# Recognition of telomeric repeat-binding factor 2 by an antibody Fv

The target was telomeric repeat-binding factor 2: MFFACGCSKEKNELNNNEINKTEIEKTQNISKFPEEIVLVDEDNLQINAISKDFVNNEGQILLKIINKSDEKFTISLDKLYFSEIEKKANLLCEIDSNSTINEYIKIEDIHSLEDLNDKIEGAFILNGNENNQYKFLFKT

The starting Fv, numbered sequentially along each chain: VH: QVQLQQSGAELVRPGTSVKVSCKASGYTFTDYQIEWIKQRPGQGLEWIGVISPYNGIANYNEKFRVKATLTADKSSSTAYMQLSSLTSDDSAVYFCARGDYGYWGQGTLVTVSA VL: DIVMTQAAPSVPVTPGESVSISCRSSKSFLGGYALRYLFWFLQRPGQSPQVLIYRASRRHSGVPDRFSGSGSGTAFTLRISRVEAEDVGVYYCMQEVRFPYTFGSGTRLEIK

Predicted complex (target, then binder):
């Protein structure tokens, strides 16, 4: 979080609140989806996209991941599309049994937040013990 | 230009192991998975598994889980498949393919003969 | 495992005719979007397979527009209009909806 130069030197507590809010909003460059986007909703797994961000030609989609099973998984991404345009994207995380985590998908070659729209398609890969593996397709 | 170059034909005895290589060039190796496919003489195609060179995670057809081991070496842009405990049923042509299937290796013939 | 069935093991054809090659899956692909993980390949004699159709209906770069893919649920079709001599070979469907990925048994296109 940083202040963008909007450059009022108002350091009074009254003025500070208004300027700080504006600069914080400018520097975050984060947009929440109007509602969480459900990507996966299965008996043992839920994955929702909750916000998007764009920094230095890298897109970031924040996921909320809920593992409802008794097994720990490694989660990775197979393919990711926005409006049927494939983007090179990376996700690698672990999720313990019966737990919830937040993790980012990191997406290459994003030029604006409009590239990160709500028409999302792809697949998650889960790997557990003993060749216990799943592929969950999604499309919004 | 994208190319997947596989190692040469192998003639091996039952019970031994063989390691087939698939060297990628013309693209960023870690951007695409590498798929492995078996084809016995005169027969159809059978998926063995896939490996991500990015994170090293492989996923296998259960039929091949004990038979095949998939690895990838980022520094040489090369994927490998090792087949163990070879039998005559393992005699086949083995293909690697990029994860989008737009590019395939030329195939590696493995012949298991007593 | 999802079984991909190509009921016709071979189809003889005269150049210039149109043909359809069928593929059925043993499980319905969930939602129409799972169709996008269906592929069609051609393997010419002595060659590696090459992708013709990806995402059920999209032609790969350089594939003539006389090839088209369609289907829904459990039934999928590759149509080849105005067959040419270079179209001979074995055609495979394949699914990447669930592990393990599986190919159809293949349909050989033969010139009379």
């Amino acid at each position: 979080m940083f202040f963008a130069c909007g450059c009022s030197k108002e350091k009074n507590e009254l003025n500070n609140n208004e300027i700080n809010k504006t600069e914080i909003e400018k520097t975050q460059n984060i947009s929440k989806f109007p509602e969480e986007i459900v990507l996966v909703d299965e008996d043992n797994l839920q994955i929702n996209a909750i916000s998007k961000d764009f920094v230095n030609n890298e897109g970031q989609i924040l996921l909320k991941i809920i593992n409802k099973s008794d097994e720990k998984f490694t989660i990775s991404l197979d393919k990711l599309y926005f409006s049927e345009i494939e983007k090179k994207a990376n996700l690698l995380c672990e999720i313990d049994s019966n737990s919830t985590i937040n993790e980012y998908i990191k997406i290459e070659d994003i030029h604006s937040l409009e590239d990160l729209n709500d028409k999302i398609e792809g697949a998650f890969i889960l790997n557990g013990n003993e060749n216990n593996q799943y592929k969950f397709l999604f499309k919004t | 230009q994208v190319q997947l170059q596989q190692s040469g034909a192998e003639l091996v005895r039952p019970g031994t192991s063989v390691k087939v290589s698939c060297k990628a060039s013309g693209y960023t190796f870690t951007d695409y998975q590498i798929e492995w496919i078996k084809q016995r003489p005169g027969q159809g195609l059978e998926w063995i598994g896939v490996i991500s060179p990015y994170n090293g995670i492989a996923n296998y057809n259960e039929k091949f889980r004990v038979k095949a081991t998939l690895t990838a070496d980022k520094s040489s842009s090369t994927a490998y498949m090792q087949l163990s405990s070879l039998t005559s049923d393992d005699s086949a042509v083995y293909f690697c393919a990029r994860g989008d299937y737009g590019y395939w290796g030329q195939g590696t013939l493995v012949t298991v003969s007593a | 495992d999802i079984v991909m069935t190509q009921a016709a093991p071979s189809v003889p054809v005269t150049p210039g005719e149109s043909v359809s090659i069928s593929c059925r899956s043993s499980k319905s692909f969930l939602g129409g979007y799972a169709l996008r993980y269906l592929f069609w390949f051609l393997q010419r004699p002595g060659q590696s397979p090459q992708v013709l159709i990806y995402r059920a209906s999209r032609r790969h770069s350089g594939v003539p527009d006389r090839f088209s893919g369609s289907g829904s649920g459990t039934a999928f079709t590759l149509r080849i209009s105005r067959v040419e001599a270079e179209d001979v070979g074995v055609y495979y469907c394949m699914q990447e909806v669930r592990f393990p990925y599986t190919f159809g048994s293949g349909t050989r296109l033969e010139i009379k």

Every structure and outcome here reflects a computed view of the interface, not a laboratory measurement.

## Heavy-chain N55H + light-chain A34W

The heavy-chain N55H + light-chain A34W substitutions were predicted to enhance affinity. The asparagine had only grazed target S76 and L92, and the alanine target L137, whereas the larger rings rested against those same residues. Fuller surface contact probably helped, although neither change was tested alone. This mutant became the baseline.

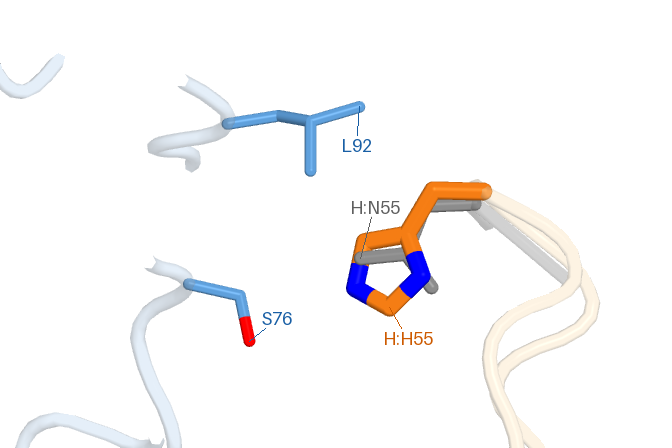
Heavy-chain N55H beside target S76 and L92, with the old side chain gray, the new one orange and target residues blue. In every panel, a dashed line is a polar contact in that particular model; the text goes by what most predictions agree on, which may be fewer bonds.

## Light-chain G32S

With light-chain G32S, predicted affinity held about steady. Neither glycine nor serine at this CDR-L1 position made lasting contact with the target. Light-chain R36 lost its close packing with target E121 at no evident cost, and the baseline was kept.

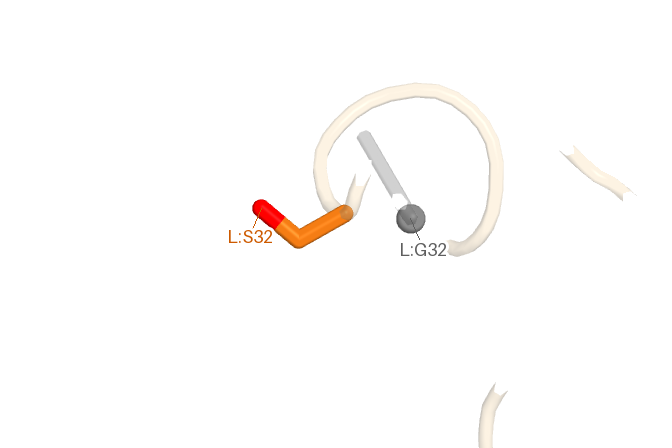
Light-chain G32S, with no target residue near enough to draw.

## Light-chain R58Y+V97L

Light-chain R58Y+V97L was roughly neutral for modelled binding. Tyrosine gave up the arginine's salt bridge to target E84, while leucine lay against target L137 as valine had. Light-chain W34 gained contact with target F138, and light-chain Y33 lost contact with target L137. Either the bridge mattered little or gains offset losses. Neither change was retained.

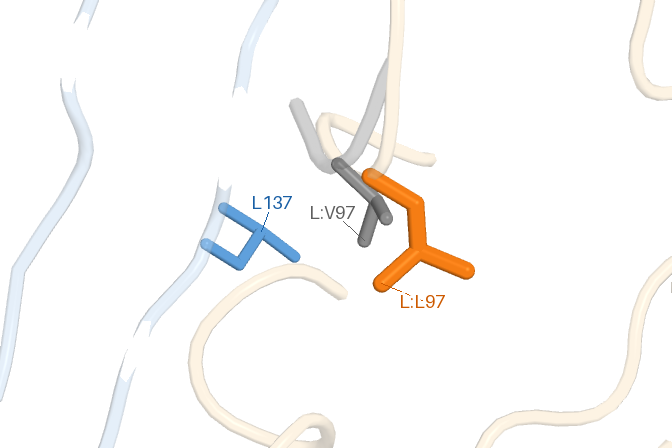
Light-chain V97L beside target L137.

## Heavy-chain A58Y

Swapping in heavy-chain A58Y left a far weaker predicted binder. The alanine, in CDR-H2, had just brushed target N127. A bulky ring may not have fitted there, but the mutant could not be placed reliably on the target, so crowding remained a conjecture.

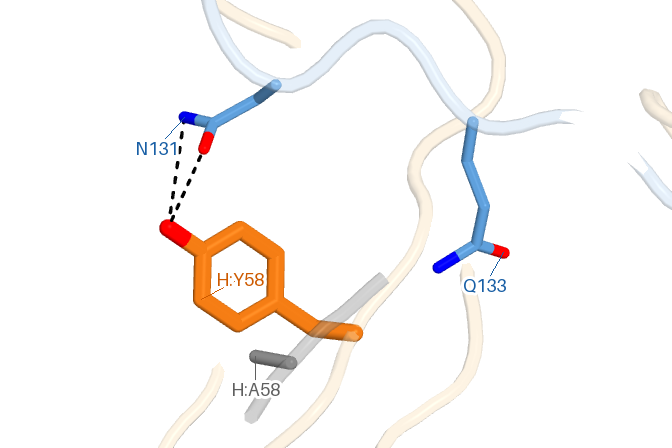
Heavy-chain A58Y with target N131 and Q133.

## Light-chain R36N+E96I

For light-chain R36N+E96I, computed affinity was far below the baseline. The arginine had formed salt bridges with target E84 and E121. The glutamate had paired with target K79 and made a backbone hydrogen bond with target K135. Each also sat near a like charge, target K139 and D78 respectively. No dependable binding geometry emerged for the mutant. Lost charge pairing was a plausible cause, though it could not be assigned to either change.

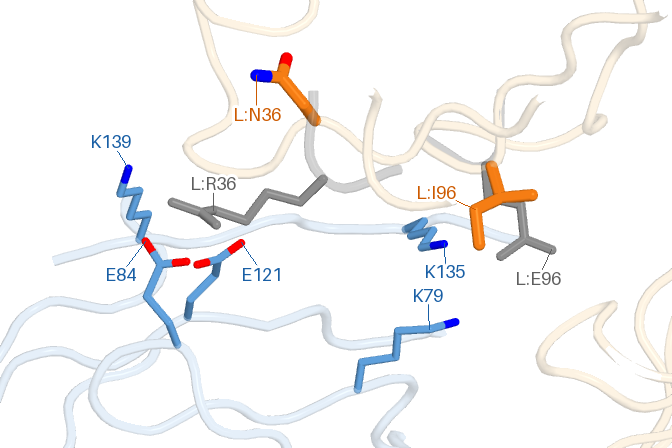
Light-chain R36N+E96I laid onto the earlier pose, with target K79, E84, E121, K135 and K139.

## Heavy-chain S52Y

The heavy-chain S52Y substitution enhanced predicted affinity. Serine had made no stable contact from this CDR-H2 position, but tyrosine hydrogen-bonded to target D78 and leaned against target I125. Heavy-chain Q33 also gained a hydrogen bond to that aspartate. A long aromatic side chain with a polar tip apparently suited a patch where acidic and aliphatic residues adjoined. The change joined the baseline.

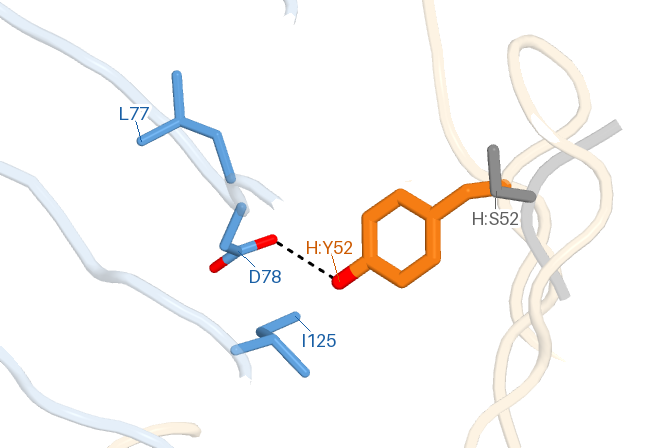
Heavy-chain S52Y with target L77, D78 and I125.

## Light-chain G31A+L35I

When the binder carried light-chain G31A+L35I, its predicted affinity rose. Neither position engaged the target steadily before or after, so contacts did not explain the gain. An effect on the shape or flexibility of CDR-L1 was possible, since alanine restricts a backbone more than glycine does. Both changes were carried forward.

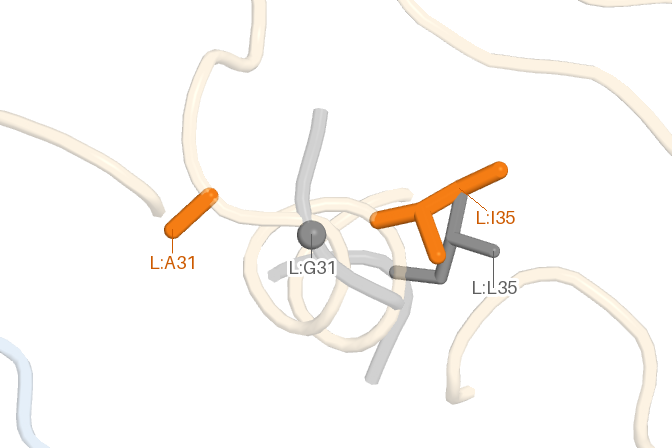
Light-chain G31A+L35I, with no target residue near enough to draw.

## Heavy-chain G99R + light-chain Y101H

Heavy-chain G99R + light-chain Y101H was a severe setback for modelled binding. The CDR-H3 glycine had made a backbone hydrogen bond with target K79. Arginine formed a salt bridge with target D78, but pressed against target K79 and approached target K135, both positively charged. Heavy-chain Q33 and Y52 lost their hydrogen bonds to the aspartate, and Y52 also parted from target I125. The histidine preserved its predecessor's hydrogen bond to target K135. Repulsion and disturbed neighbors may have outweighed the new bridge, although the changes were not separated.

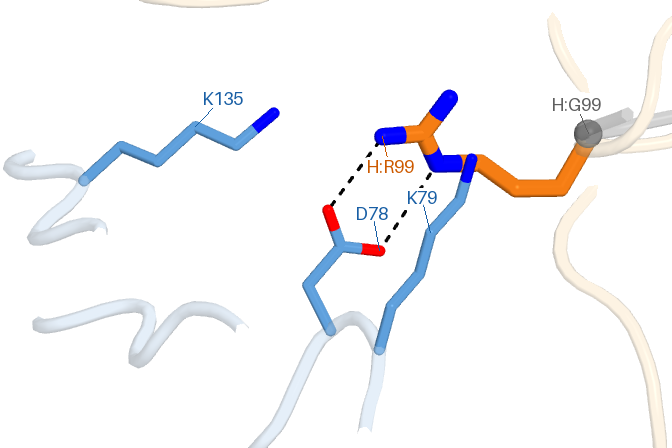
Heavy-chain G99R with target D78, K79 and K135.

## Light-chain F99Y

Introducing light-chain F99Y made the Fv a weaker predicted binder. The CDR-L3 phenylalanine had nestled among target I125, Q133, Y134 and K135. Tyrosine kept all but I125, and heavy-chain E62 lost its hydrogen bond to target N131. The added hydroxyl may have shifted a ring that already fitted closely.

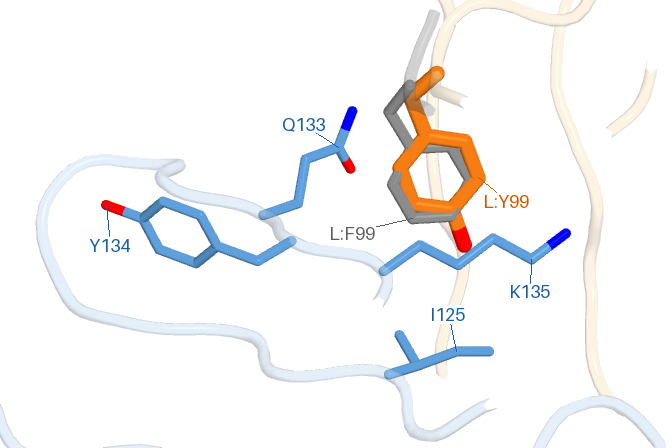
Light-chain F99Y with target I125, Q133, Y134 and K135.

## Light-chain R55K+R58Q

Light-chain R55K+R58Q neither raised nor lowered computed affinity appreciably. In the baseline, light-chain R55 lay against target Y81, hydrogen-bonded to it and formed salt bridges with target E84 and E121. Lysine kept only the E84 bridge, and glutamine lost the one that light-chain R58 had made to the same glutamate. Meanwhile, light-chain R36 settled against target Y81 and was no longer close to target K139, perhaps compensating. The baseline stood.

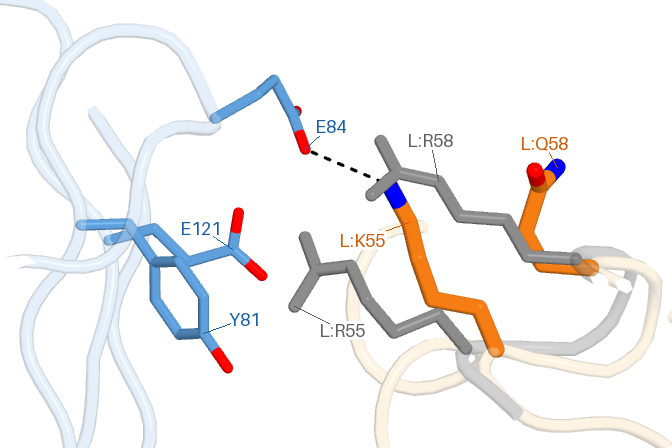
Light-chain R55K+R58Q with target Y81, E84 and E121.

## Heavy-chain Q33E + light-chain R55K

The heavy-chain Q33E + light-chain R55K substitutions sharply reduced predicted affinity. The glutamine had hydrogen-bonded to target D78, and the arginine had engaged target Y81, E84 and E121. The mutant's placement was too uncertain to define new contacts. Because R55K had been tolerated alongside light-chain R58Q, repulsion between the new glutamate and target D78 seemed the likelier cause, but Q33E was never tested alone.

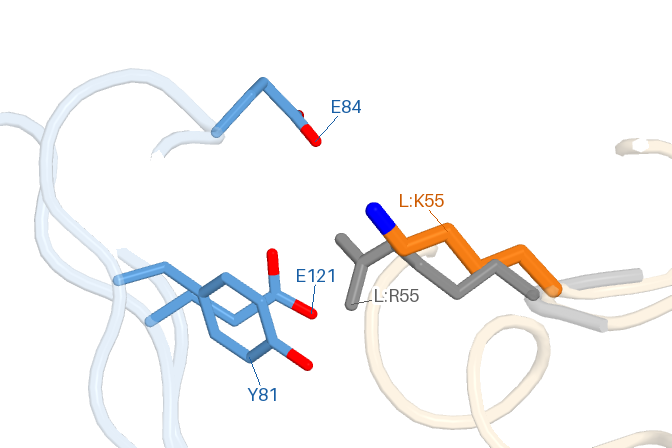
Light-chain R55K laid onto the earlier pose, with target Y81, E84 and E121.

## Heavy-chain N59S

With heavy-chain N59S, expected affinity fell steeply. The CDR-H2 asparagine had hydrogen-bonded to target N127 and Q133, and without it no trustworthy arrangement of the complex was found. Serine, though polar, was probably too short to replace an amide that can donate and accept hydrogen bonds through separate atoms.

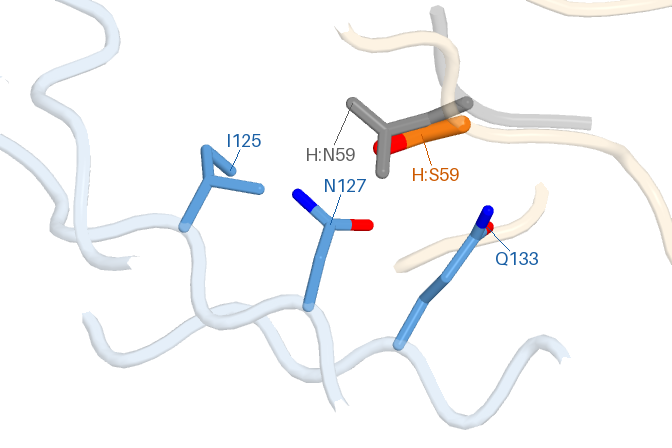
Heavy-chain N59S with target I125, N127 and Q133.

## Light-chain Y33P+R36K

Light-chain Y33P+R36K was a loss for modelled binding. The tyrosine had stretched along target L137, F138 and K139, hydrogen-bonding to the backbone of L137 and F138. Proline, which has no hydrogen-bond donor, touched only target K139. Lysine kept the salt bridge to target E84 and still lay against target E121, but no longer paired with its charge. Either change could have contributed.

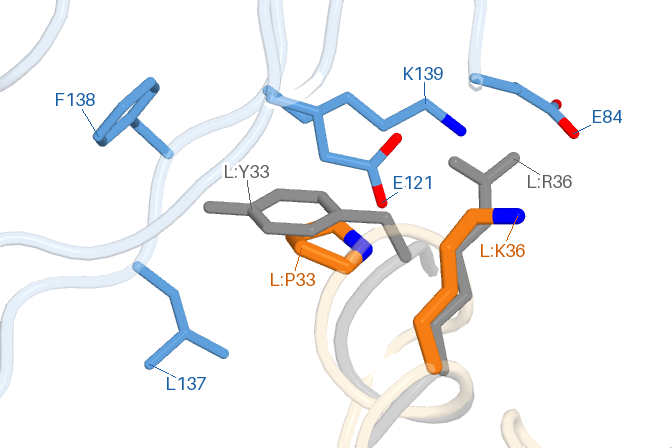
Light-chain Y33P+R36K with target E84, E121, L137, F138 and K139.

## Heavy-chain D31V + light-chain F99I

Swapping in heavy-chain D31V + light-chain F99I left a much weaker predicted binder. Valine rested against target K88 as aspartate had. Isoleucine, however, only skimmed target I125 and Q133 and lost target Y134 and K135. Heavy-chain Y52, E62 and G99 also lost interactions with target I125, N131 and K79, respectively. The flat phenyl ring may have helped seat both chains, although removing a negative charge near target K88 could also have mattered.

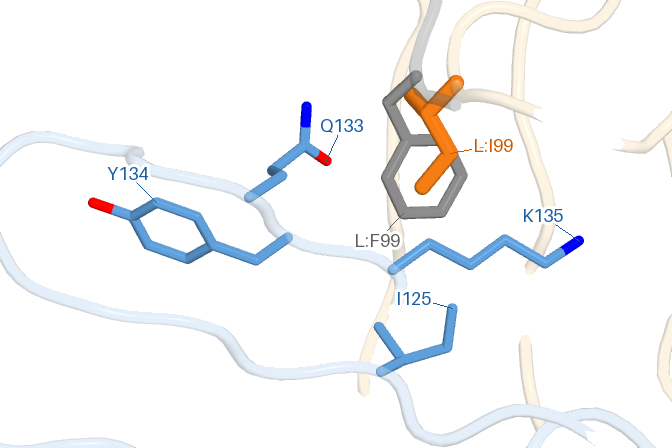
Light-chain F99I with target I125, Q133, Y134 and K135.

## Light-chain Y37F

For light-chain Y37F, computed affinity was lower than the baseline. Phenylalanine retained contact with target L137 and added target K135, yet light-chain R55 lost both its hydrogen bond and its packing with target Y81. The tyrosine hydroxyl may therefore have helped indirectly, by organizing nearby side chains.

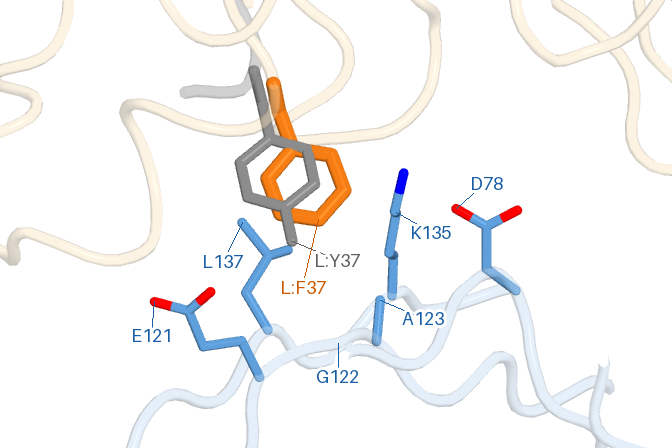
Light-chain Y37F with target D78, E121, G122, A123, K135 and L137.

## Heavy-chain S52Y+N55H + light-chain G31A+A34W+L35I

The best design combined these five changes and was predicted to bind far better than the starting Fv: VH: QVQLQQSGAELVRPGTSVKVSCKASGYTFTDYQIEWIKQRPGQGLEWIGVIYPYHGIANYNEKFRVKATLTADKSSSTAYMQLSSLTSDDSAVYFCARGDYGYWGQGTLVTVSA VL: DIVMTQAAPSVPVTPGESVSISCRSSKSFLAGYWIRYLFWFLQRPGQSPQVLIYRASRRHSGVPDRFSGSGSGTAFTLRISRVEAEDVGVYYCMQEVRFPYTFGSGTRLEIK

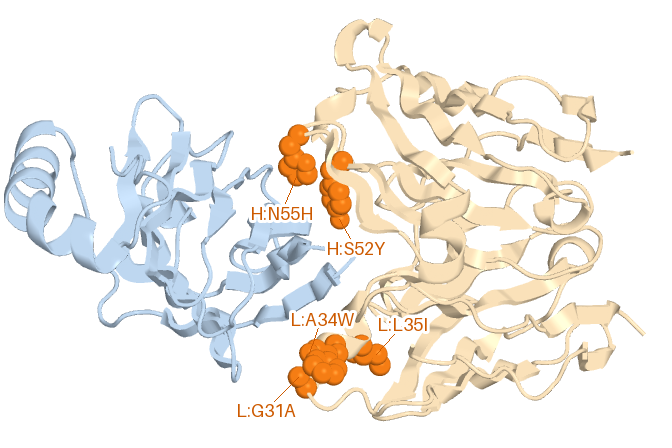
The final complex, with the target pale blue, the binder pale orange and side chains that differ from the start as orange spheres.

On the heavy chain, the predictions favored a tyrosine at 52 spanning target D78 and I125, and an asparagine at 59 hydrogen-bonding to target N127 and Q133. Evidence from paired changes also supported histidine at 55 against target S76 and L92, a neutral amide at 33, and glycine at 99.

On the light chain, they favored phenylalanine at 99 between target I125 and K135, and tyrosine at 37 against target L137. Paired changes supported tyrosine at 33 and tryptophan at 34 near that leucine, arginine at 36 facing target E84 and E121, and glutamate at 96 near target K135. Alanine at 31 and isoleucine at 35 helped together without steady contact, while positions 32, 55, 58 and 97 showed some latitude.

The predictions argued against bulk at heavy-chain 58, shortening heavy-chain N59, adding a hydroxyl to light-chain F99 or removing one from light-chain Y37. Less certainly, they disfavored proline at light-chain 33, an aliphatic residue at light-chain 99, and new charges of either sign near target D78, K79 and K135.